Nanobody substitutions against orotidine 5'-phosphate decarboxylase

The target is orotidine 5'-phosphate decarboxylase from an Elusimicrobiota bacterium: MKSRELIVALDLEGEEARGLVRRLGPAVDFYKVPPAATLNDPRLIGWLLARKKRVFLDCKWFDIPTQVRRSVEAAGRLGVTAVTLHAGAGRAVMSAALSARPRPLVWGVTVLTSFGSEDLREVGLRVLPSVQVLRLARLAQRAGLDGLVCSPQEVASLRRAGIRLPLVTPGIQFGGLVGADQKRTATPEKAWGAGANHLVVGRSILEAPDPAQVAREILELGRRGSRKAKG

The starting binder is a nanobody, numbered sequentially along its chain: QVQLVESGGGLVQAGGSLRLSCAASGFTFSAIVMWWYRQAPGKEREWVAAIHPALGDTWYADSVKGRFTISRDNAKNTVYLQMNSLKPEDTAVYYCNVLVRNRGPEQEDYWGQGTQVTVSA

Structure prediction before any mutation:
Amino acid sequence: MKSRELIVALDLEGEEARGLVRRLGPAVDFYKVPPAATLNDPRLIGWLLARKKRVFLDCKWFDIPTQVRRSVEAAGRLGVTAVTLHAGAGRAVMSAALSARPRPLVWGVTVLTSFGSEDLREVGLRVLPSVQVLRLARLAQRAGLDGLVCSPQEVASLRRAGIRLPLVTPGIQFGGLVGADQKRTATPEKAWGAGANHLVVGRSILEAPDPAQVAREILELGRRGSRKAKG
Amino acid sequence: QVQLVESGGGLVQAGGSLRLSCAASGFTFSAIVMWWYRQAPGKEREWVAAIHPALGDTWYADSVKGRFTISRDNAKNTVYLQMNSLKPEDTAVYYCNVLVRNRGPEQEDYWGQGTQVTVSA
């Protein structure tokens, strides 16, 4: 496991997004851009790249092999660092994505956090979400994906089940959401301690009075936790 | 191995022009953003311009906007900086720069050795 990194979920557009990036400055060099921003603000990714920021484009593609390969190639030409696809699109789609040249890192999504057992049943899957997550994680690892997106609550079980891929976790809460349901989120310490590699943080940074300070504090927690985990 | 070689610097009178070149090798040129930076004596290195190959977008620092133009020739693996209406404050060593991503999410900066531009009053 190479690093503990912070990705800021840039759920903003236009000058508001650019203003936040300037305020974060060198504290953050890795941003998640939602697909809608690419349509509403088509120059945002280029602007980020010109400022030497890494970009995670979270499109969660689910399409046939040739179309996913074309999308991955386009993202590669754009210069983004990472993209997502659904592992449930199957082995052929994952292989096509990995064959793209040029390409970013390809991270897999397993079961959307909005899905419970009933949602899975409605699409024909009679399994618990946790079982389906593990099946898809194993498939993604065998296919050779570069990482997985998962909830912070799934990290420990995936590691116990032998998943060695880098894990990317949204649902991180820090400082700004007093009284939030802890069963639905995790602190940075808990997520990194369970074995996450990249934490994706949105509101706790975007709405902070001093976003750069919050980002630096989160990163410092990752550095301290890494030393203690060795002990 | 990534190599960047700048050329085209020299001594020029204020108001004059120069064209810098950066020959690049050791990476896929057509897919990578390229930057120009400069460093004046006693000052920190500062960004000047950037070009994105796929979007065709270019960006400039405010101090050079309207006077400098960045361009690229993918067939020659070369980035250019056309500098017009030069001023004494443009005097600096000019560097081209690229970020190359290895297998992980981390990227490494690569710099050329630079080319000196001196603008006399």
């Amino acid at each position: 496991m190479k690093s503990r990194e912070l990705i800021v979920a840039l759920d903003l557009e236009g000058e508001e997004a650019r203003g936040l990036v300037r305020r974060l400055g060198p504290a953050v060099d890795f941003y998640k851009v939602p697909p809608a921003a690419t349509l509403n603000d088509p120059r945002l990714i280029g602007w980020l790249l010109a400022r030497k920021k890494r970009v995670f484009l979270d499109c969660k593609w689910f399409d046939i092999p040739t179309q996913v390969r074309r999308s991955v190639e386009a993202a590669g030409r754009l210069g983004v660092t990472a993209v997502t696809l659904h592992a449930g699109a199957g082995r052929a789609v994952m292989s096509a994505a990995l064959s793209a040249r040029p390409r970013p890192l390809v991270w897999g999504v397993t079961v959307l956090t909005s899905f419970g057992s009933e949602d899975l049943r409605e699409v024909g899957l009679r399994v618990l979400p946790s079982v389906q997550v593990l099946r898809l994680a194993r498939l993604a690892q065998r296919a050779g994906l570069d990482g997985l997106v998962c909830s912070p609550q799934e990290v420990a079980s995936l590691r116990r089940a032998g998943i060695r891929l880098p894990l990317v976790t949204p649902g991180i809460q820090f400082g700004g959401l007093v009284g939030a349901d802890q069963k639905r989120t995790a602190t940075p310490e808990k997520a990194w301690g369970a074995g996450a590699n990249h934490l994706v943080v949105g509101r706790s940074i975007l709405e902070a009075p001093d976003p750069a300070q919050v980002a630096r504090e989160i990163l410092e927690l990752g550095r301290r936790g890494s030393r203690k985990a060795k002990g | 191995q990534v190599q960047l070689v700048e050329s085209g610097g020299g001594l020029v009178q204020a108001g004059g022009s120069l064209r810098l070149s950066c020959a690049a090798s050791g990476f896929t040129f057509s897919a990578i953003v390229m930057w120009w930076y400069r460093q004046a004596p006693g000052k920190e290195r500062e960004w000047v311009a950037a070009i994105h190959p796929a979007l065709g977008d270019t960006w400039y620092a405010d101090s050079v906007k309207g006077r400098f133009t960045i361009s690229r020739d993918n067939a020659k693996n070369t980035v250019y900086l056309q500098m017009n209406s030069l001023k004494p404050e443009d005097t600096a060593v000019y560097y081209c720069n690229v970020l190359v991503r290895n297998r992980g999410p981390e990227q490494e900066d690569y710099w050329g050795q630079g080319t000196q531009v001196t603008v006399s009053a």

All structures and binding outcomes here are computed predictions, not measurements.

Problem: In round 1, R103G removes a CDR3 arginine that only grazes target L105. How would the binder fare against the reference, for now the starting design?

Solution: Likely worse. No reliable binding pose emerges, and so faint a contact does not explain the loss. The reference stands.

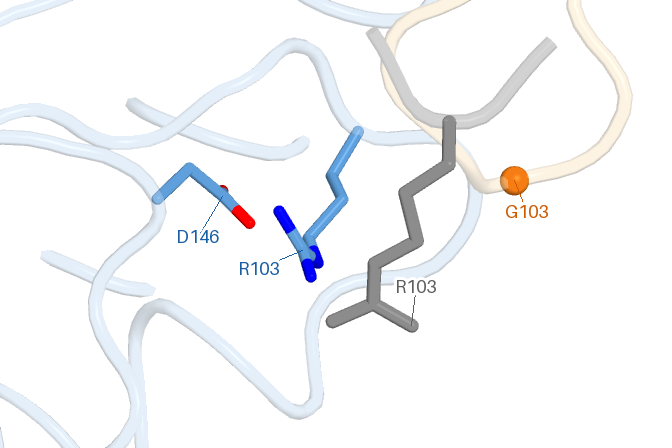
Binder R103G, laid onto the earlier pose near target R103 and D146, with the old side chain gray, the new one orange and target residues blue. Each close-up shows one of several predicted models, with close polar atoms joined by dashes; the text follows the consensus of the predictions, so the two can differ.

Problem: Round 2 tries G104N in CDR3, where the glycine brushes target L105. Would the complex be more or less stable?

Solution: Less stable, by prediction, so the glycine stays. The asparagine finds no lasting partner, although binder R101 gains a hydrogen bond to target T81. The loop may need glycine's backbone freedom here.

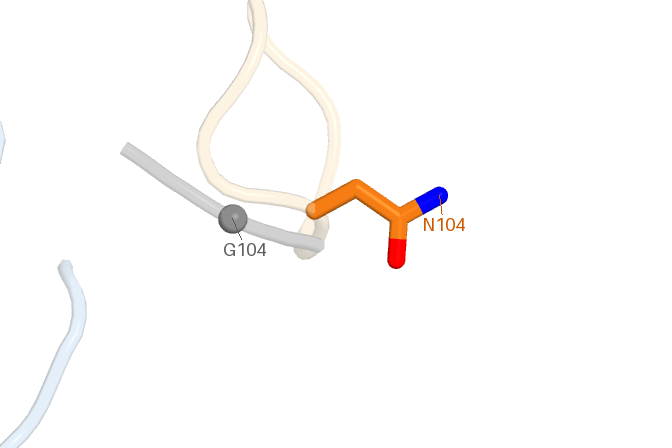
Binder G104N, with no target residue close enough to be drawn.

Problem: Binder L55, in CDR2, rests against L78 on a target helix. Does L55F, in round 3, compromise recognition?

Solution: Yes, predicted recognition suffers badly, and the substitution is dropped. The variant has no dependable pose. Both residues are hydrophobic, but the larger, rigid ring may not fit beside the helix.

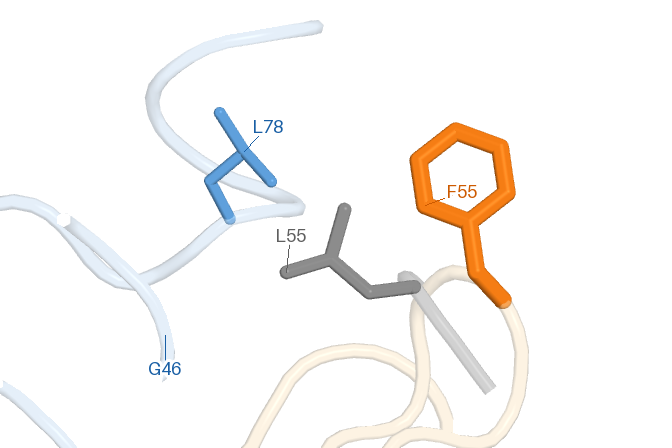
Binder L55F with target G46 and L78.

Problem: Binder N97, in CDR3, hydrogen-bonds to K52 in a target loop. Does N97W, in round 4, reduce the predicted affinity?

Solution: Yes, sharply, so the reference is unchanged. No convincing complex forms. Tryptophan lacks the side-chain oxygen that accepts the lysine's hydrogen bond, and its bulk probably crowds the site.

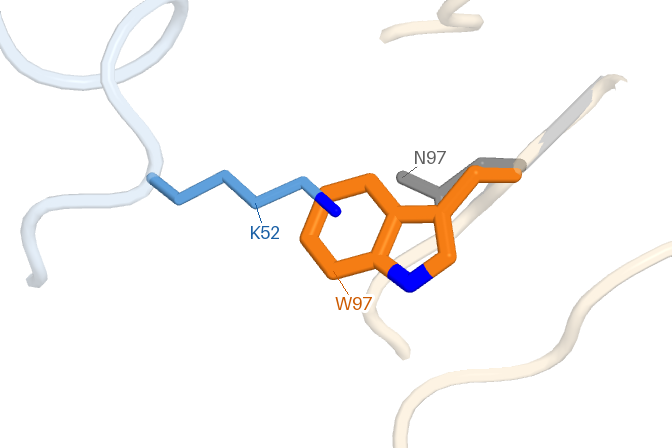
Binder N97W, laid onto the earlier pose near target K52.

Problem: Round 5 brings E106P to CDR3, where the glutamate lightly touches target S3 and R54. Does it help, hurt or make no difference?

Solution: It is predicted to hurt greatly and is set aside. The binder's placement becomes uncertain. A second proline directly after binder P105 may lock the loop in an unsuitable shape, and a negative charge near the target's arginine is also lost.

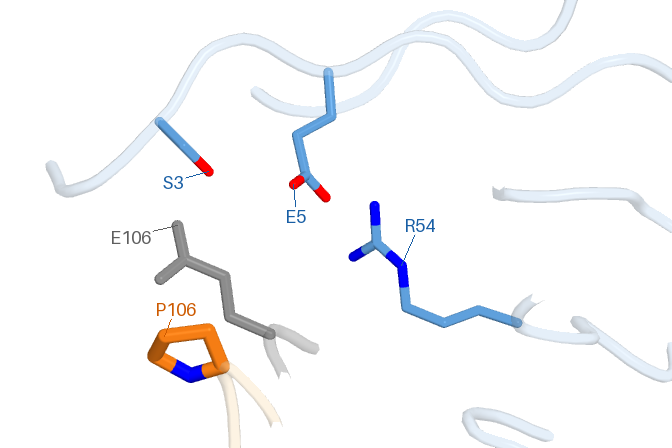
Binder E106P, laid onto the earlier pose near target S3, E5 and R54.

Problem: Binder L99, in CDR3, lies against target K52. Were the binder to carry L99V, as in round 6, how would it compare with the reference?

Solution: Likely worse, so leucine remains. Valine still touches target K52, and binder F29 gains contact with target P102, so the contacts alone do not explain the decline. The shorter side chain may cover the lysine's hydrocarbon stem less well.

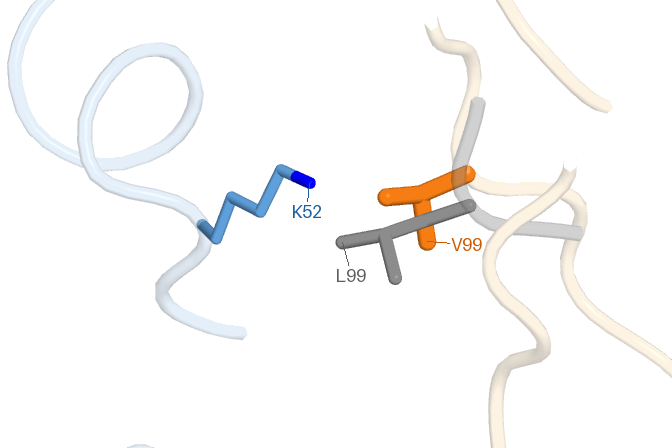
Binder L99V with target K52.

Problem: Binder W35, by CDR1, presses against target A50 and K52 and hydrogen-bonds to the backbone of that alanine. With W35T in round 7, would the complex be more or less stable?

Solution: Much less stable in the prediction, and tryptophan is kept. No trustworthy pose is found. Threonine is probably too short to supply either the broad ring surface or the hydrogen bond.

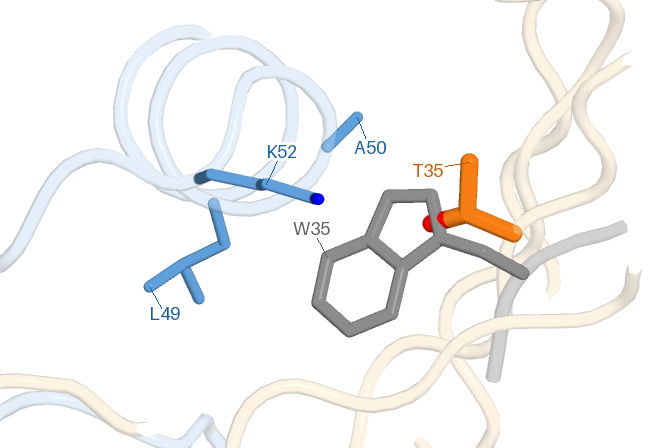
Binder W35T with target L49, A50 and K52.

Problem: Binder H52, in CDR2, touches target L78 and hydrogen-bonds to its backbone. Does H52L, in round 8, compromise recognition?

Solution: No, predicted recognition improves, and this becomes the reference. Leucine gives up the hydrogen bond and settles against target G46 and L49. Binder A54 gains a backbone-to-backbone hydrogen bond with target R77, binder W59 reaches target R43, and binder R101 meets target L105. A nonpolar side chain seems to suit this hydrophobic helix face, perhaps letting its neighbours seat better.

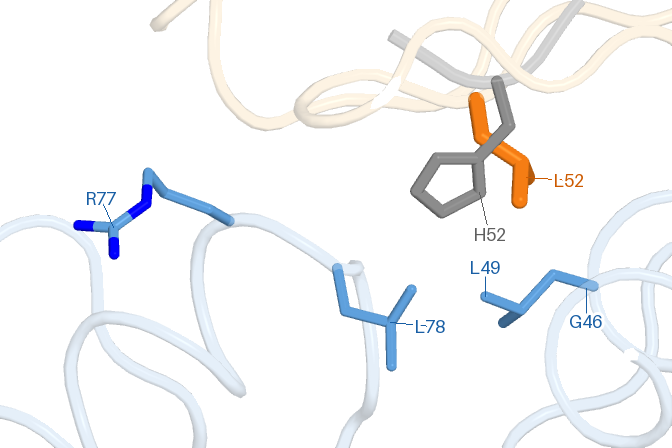
Binder H52L with target G46, L49, R77 and L78.

Problem: Binder D109, in CDR3, forms a salt bridge with target K52. Does D109E, in round 9, reduce the predicted affinity?

Solution: No, it raises it, and the new reference carries both H52L and D109E. The salt bridge persists and no new contact appears. Glutamate's extra methylene may let the same charge meet the lysine with less strain.

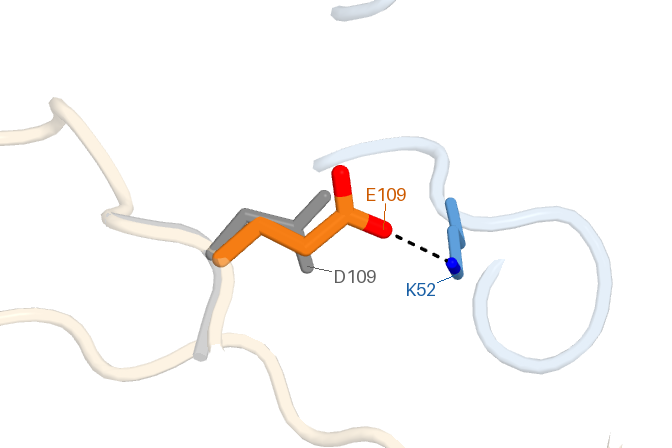
Binder D109E with target K52.

Problem: Round 10 tests V33I in CDR1, where the valine just reaches target L49. Does it help, hurt or make no difference?

Solution: It hurts in the prediction, so valine stays. Isoleucine makes fuller contact with target L49, but binder R101 loses touch with target L105. The added bulk may nudge the binder, trading one contact for another.

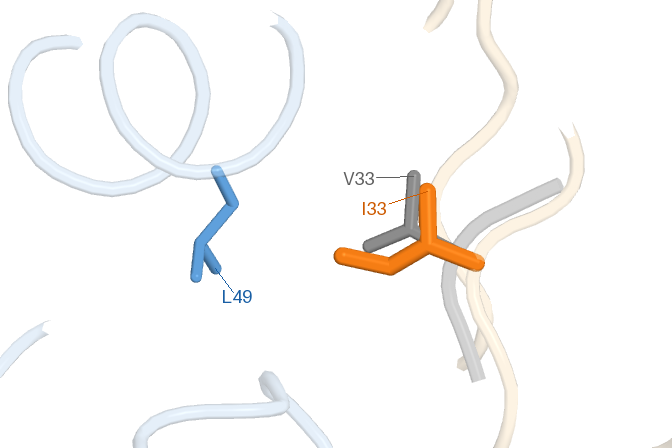
Binder V33I with target L49.

Problem: Round 11 combines W59N, P105Y and E109Y. Binder W59, by CDR2, covers target R43, G46, W47 and A50. In CDR3, P105 sits against target F30, L105 and H198, with a backbone hydrogen bond to target R54, while E109 pairs with target K52. How would this binder fare against the reference?

Solution: Likely far worse, and none of the three is kept. The complex has no reliable pose. A broad aromatic contact, a loop-shaping proline and a salt bridge all go at once, so no single substitution can be blamed.

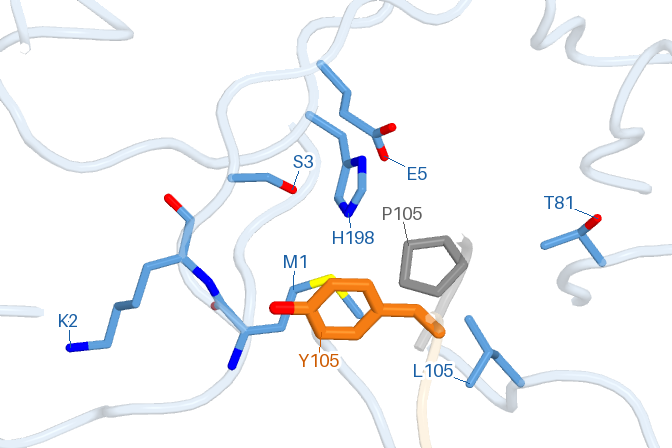
Binder P105Y, laid onto the earlier pose near target M1, K2, S3, E5, T81, L105 and H198.

Problem: Round 12 puts N97P at the CDR3 position that hydrogen-bonds to target K52. Would the complex be more or less stable?

Solution: Far less stable, as modelled, so asparagine remains. No credible pose results. Like tryptophan, proline cannot accept the lysine's hydrogen bond with its side chain, and it may also distort the strand leading into CDR3.

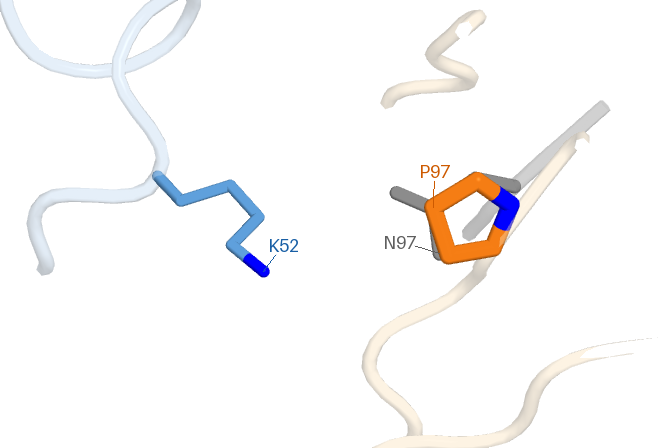
Binder N97P, laid onto the earlier pose near target K52.

Problem: Round 13 combines P53A and L55N in CDR2 with R103G in CDR3. In the reference, binder P53 leans on target R77, binder L55 no longer has a consistent contact, and binder R103 skims target L105. Does the combination compromise recognition?

Solution: No, predicted recognition improves greatly, and all three enter the reference. The pose shifts. Binder A53 and N55 have no lasting target contacts, while binder G103 forms a backbone-to-backbone hydrogen bond with target R103. Binder I32, V33 and A54 gain contacts with target G79, L49 and L78, respectively. Binder A31 leaves target P102, binder L52 draws away from target G46, and binder Y37 loses a hydrogen bond to target K52.

More pliable loops may allow the new fit, but no substitution can take the credit alone. R103G by itself fared worse in the starting design, so its effect appears to depend on the surrounding sequence.

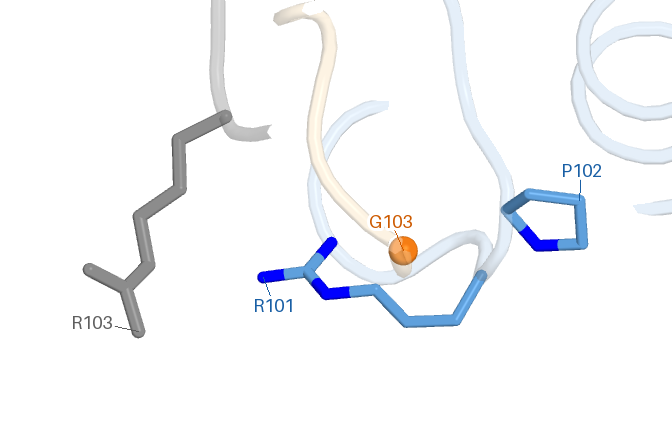
Binder R103G, with the old binder laid onto the new pose near target R101 and P102.

Problem: Binder L52, in CDR2, now makes only glancing contact with target G46, L49 and L78. Does L52E, in round 14, reduce the predicted affinity?

Solution: Yes, severely, and leucine is retained. No dependable pose remains. Even with light contacts, this position faces a hydrophobic patch, where burying an unpaired charge is probably costly.

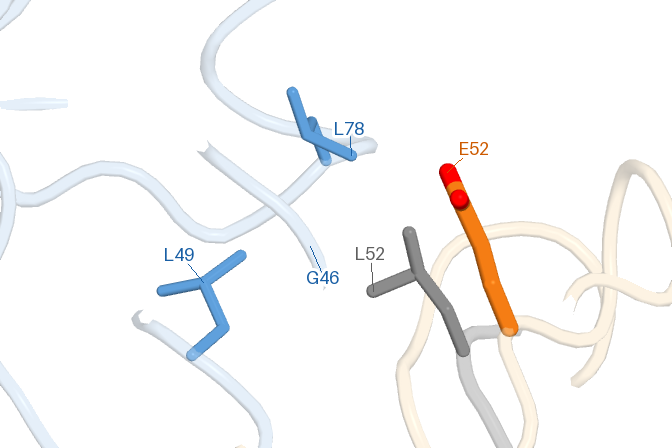
Binder L52E with target G46, L49 and L78.

The best design overall comes from round 13 and carries H52L, P53A, L55N, R103G and D109E. It has a confidently modelled interface and is predicted to bind far better than the start.

Its sequence is: QVQLVESGGGLVQAGGSLRLSCAASGFTFSAIVMWWYRQAPGKEREWVAAILAANGDTWYADSVKGRFTISRDNAKNTVYLQMNSLKPEDTAVYYCNVLVRNGGPEQEEYWGQGTQVTVSA

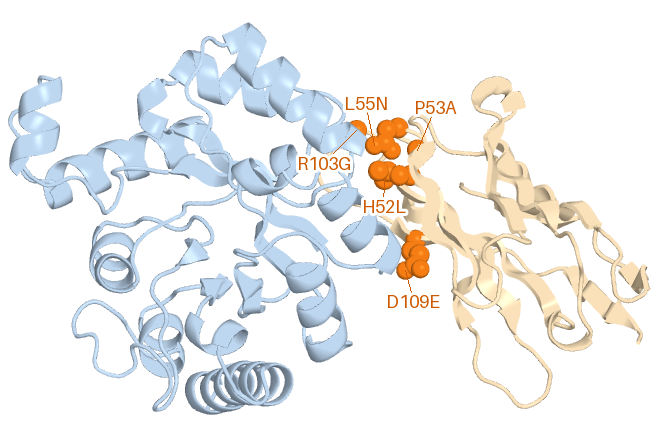
The whole final complex, with the target pale blue, the binder pale orange and the side chains that differ from the start as orange spheres.

The predictions favor broad aromatic cover for the target helix spanning R43 to A50, supplied by binder W35 and W59, with binder D57 forming a salt bridge to target R43. Near target L49 and L78 they favor modest nonpolar side chains, such as binder V33 and L52. Around target K52 they favor a small hydrogen-bond acceptor at binder position 97, glutamate over aspartate at 109, and contact from binder W35 and Y37.

The target's loops are engaged largely through their backbone. Binder R101 hydrogen-bonds to the main chain of target G76, V80 and R103, binder G103 to that of target R103, and binder Q107 to that of target G79. Binder P105 lies along target R103 to L105.

The predictions disfavor a negative charge at binder position 52, extra bulk at 33, 55 or 97, smaller side chains at 35 or 99, proline at 97 or 106, and asparagine at 104. They favor glycine at 103 only in the later design, alongside P53A and L55N.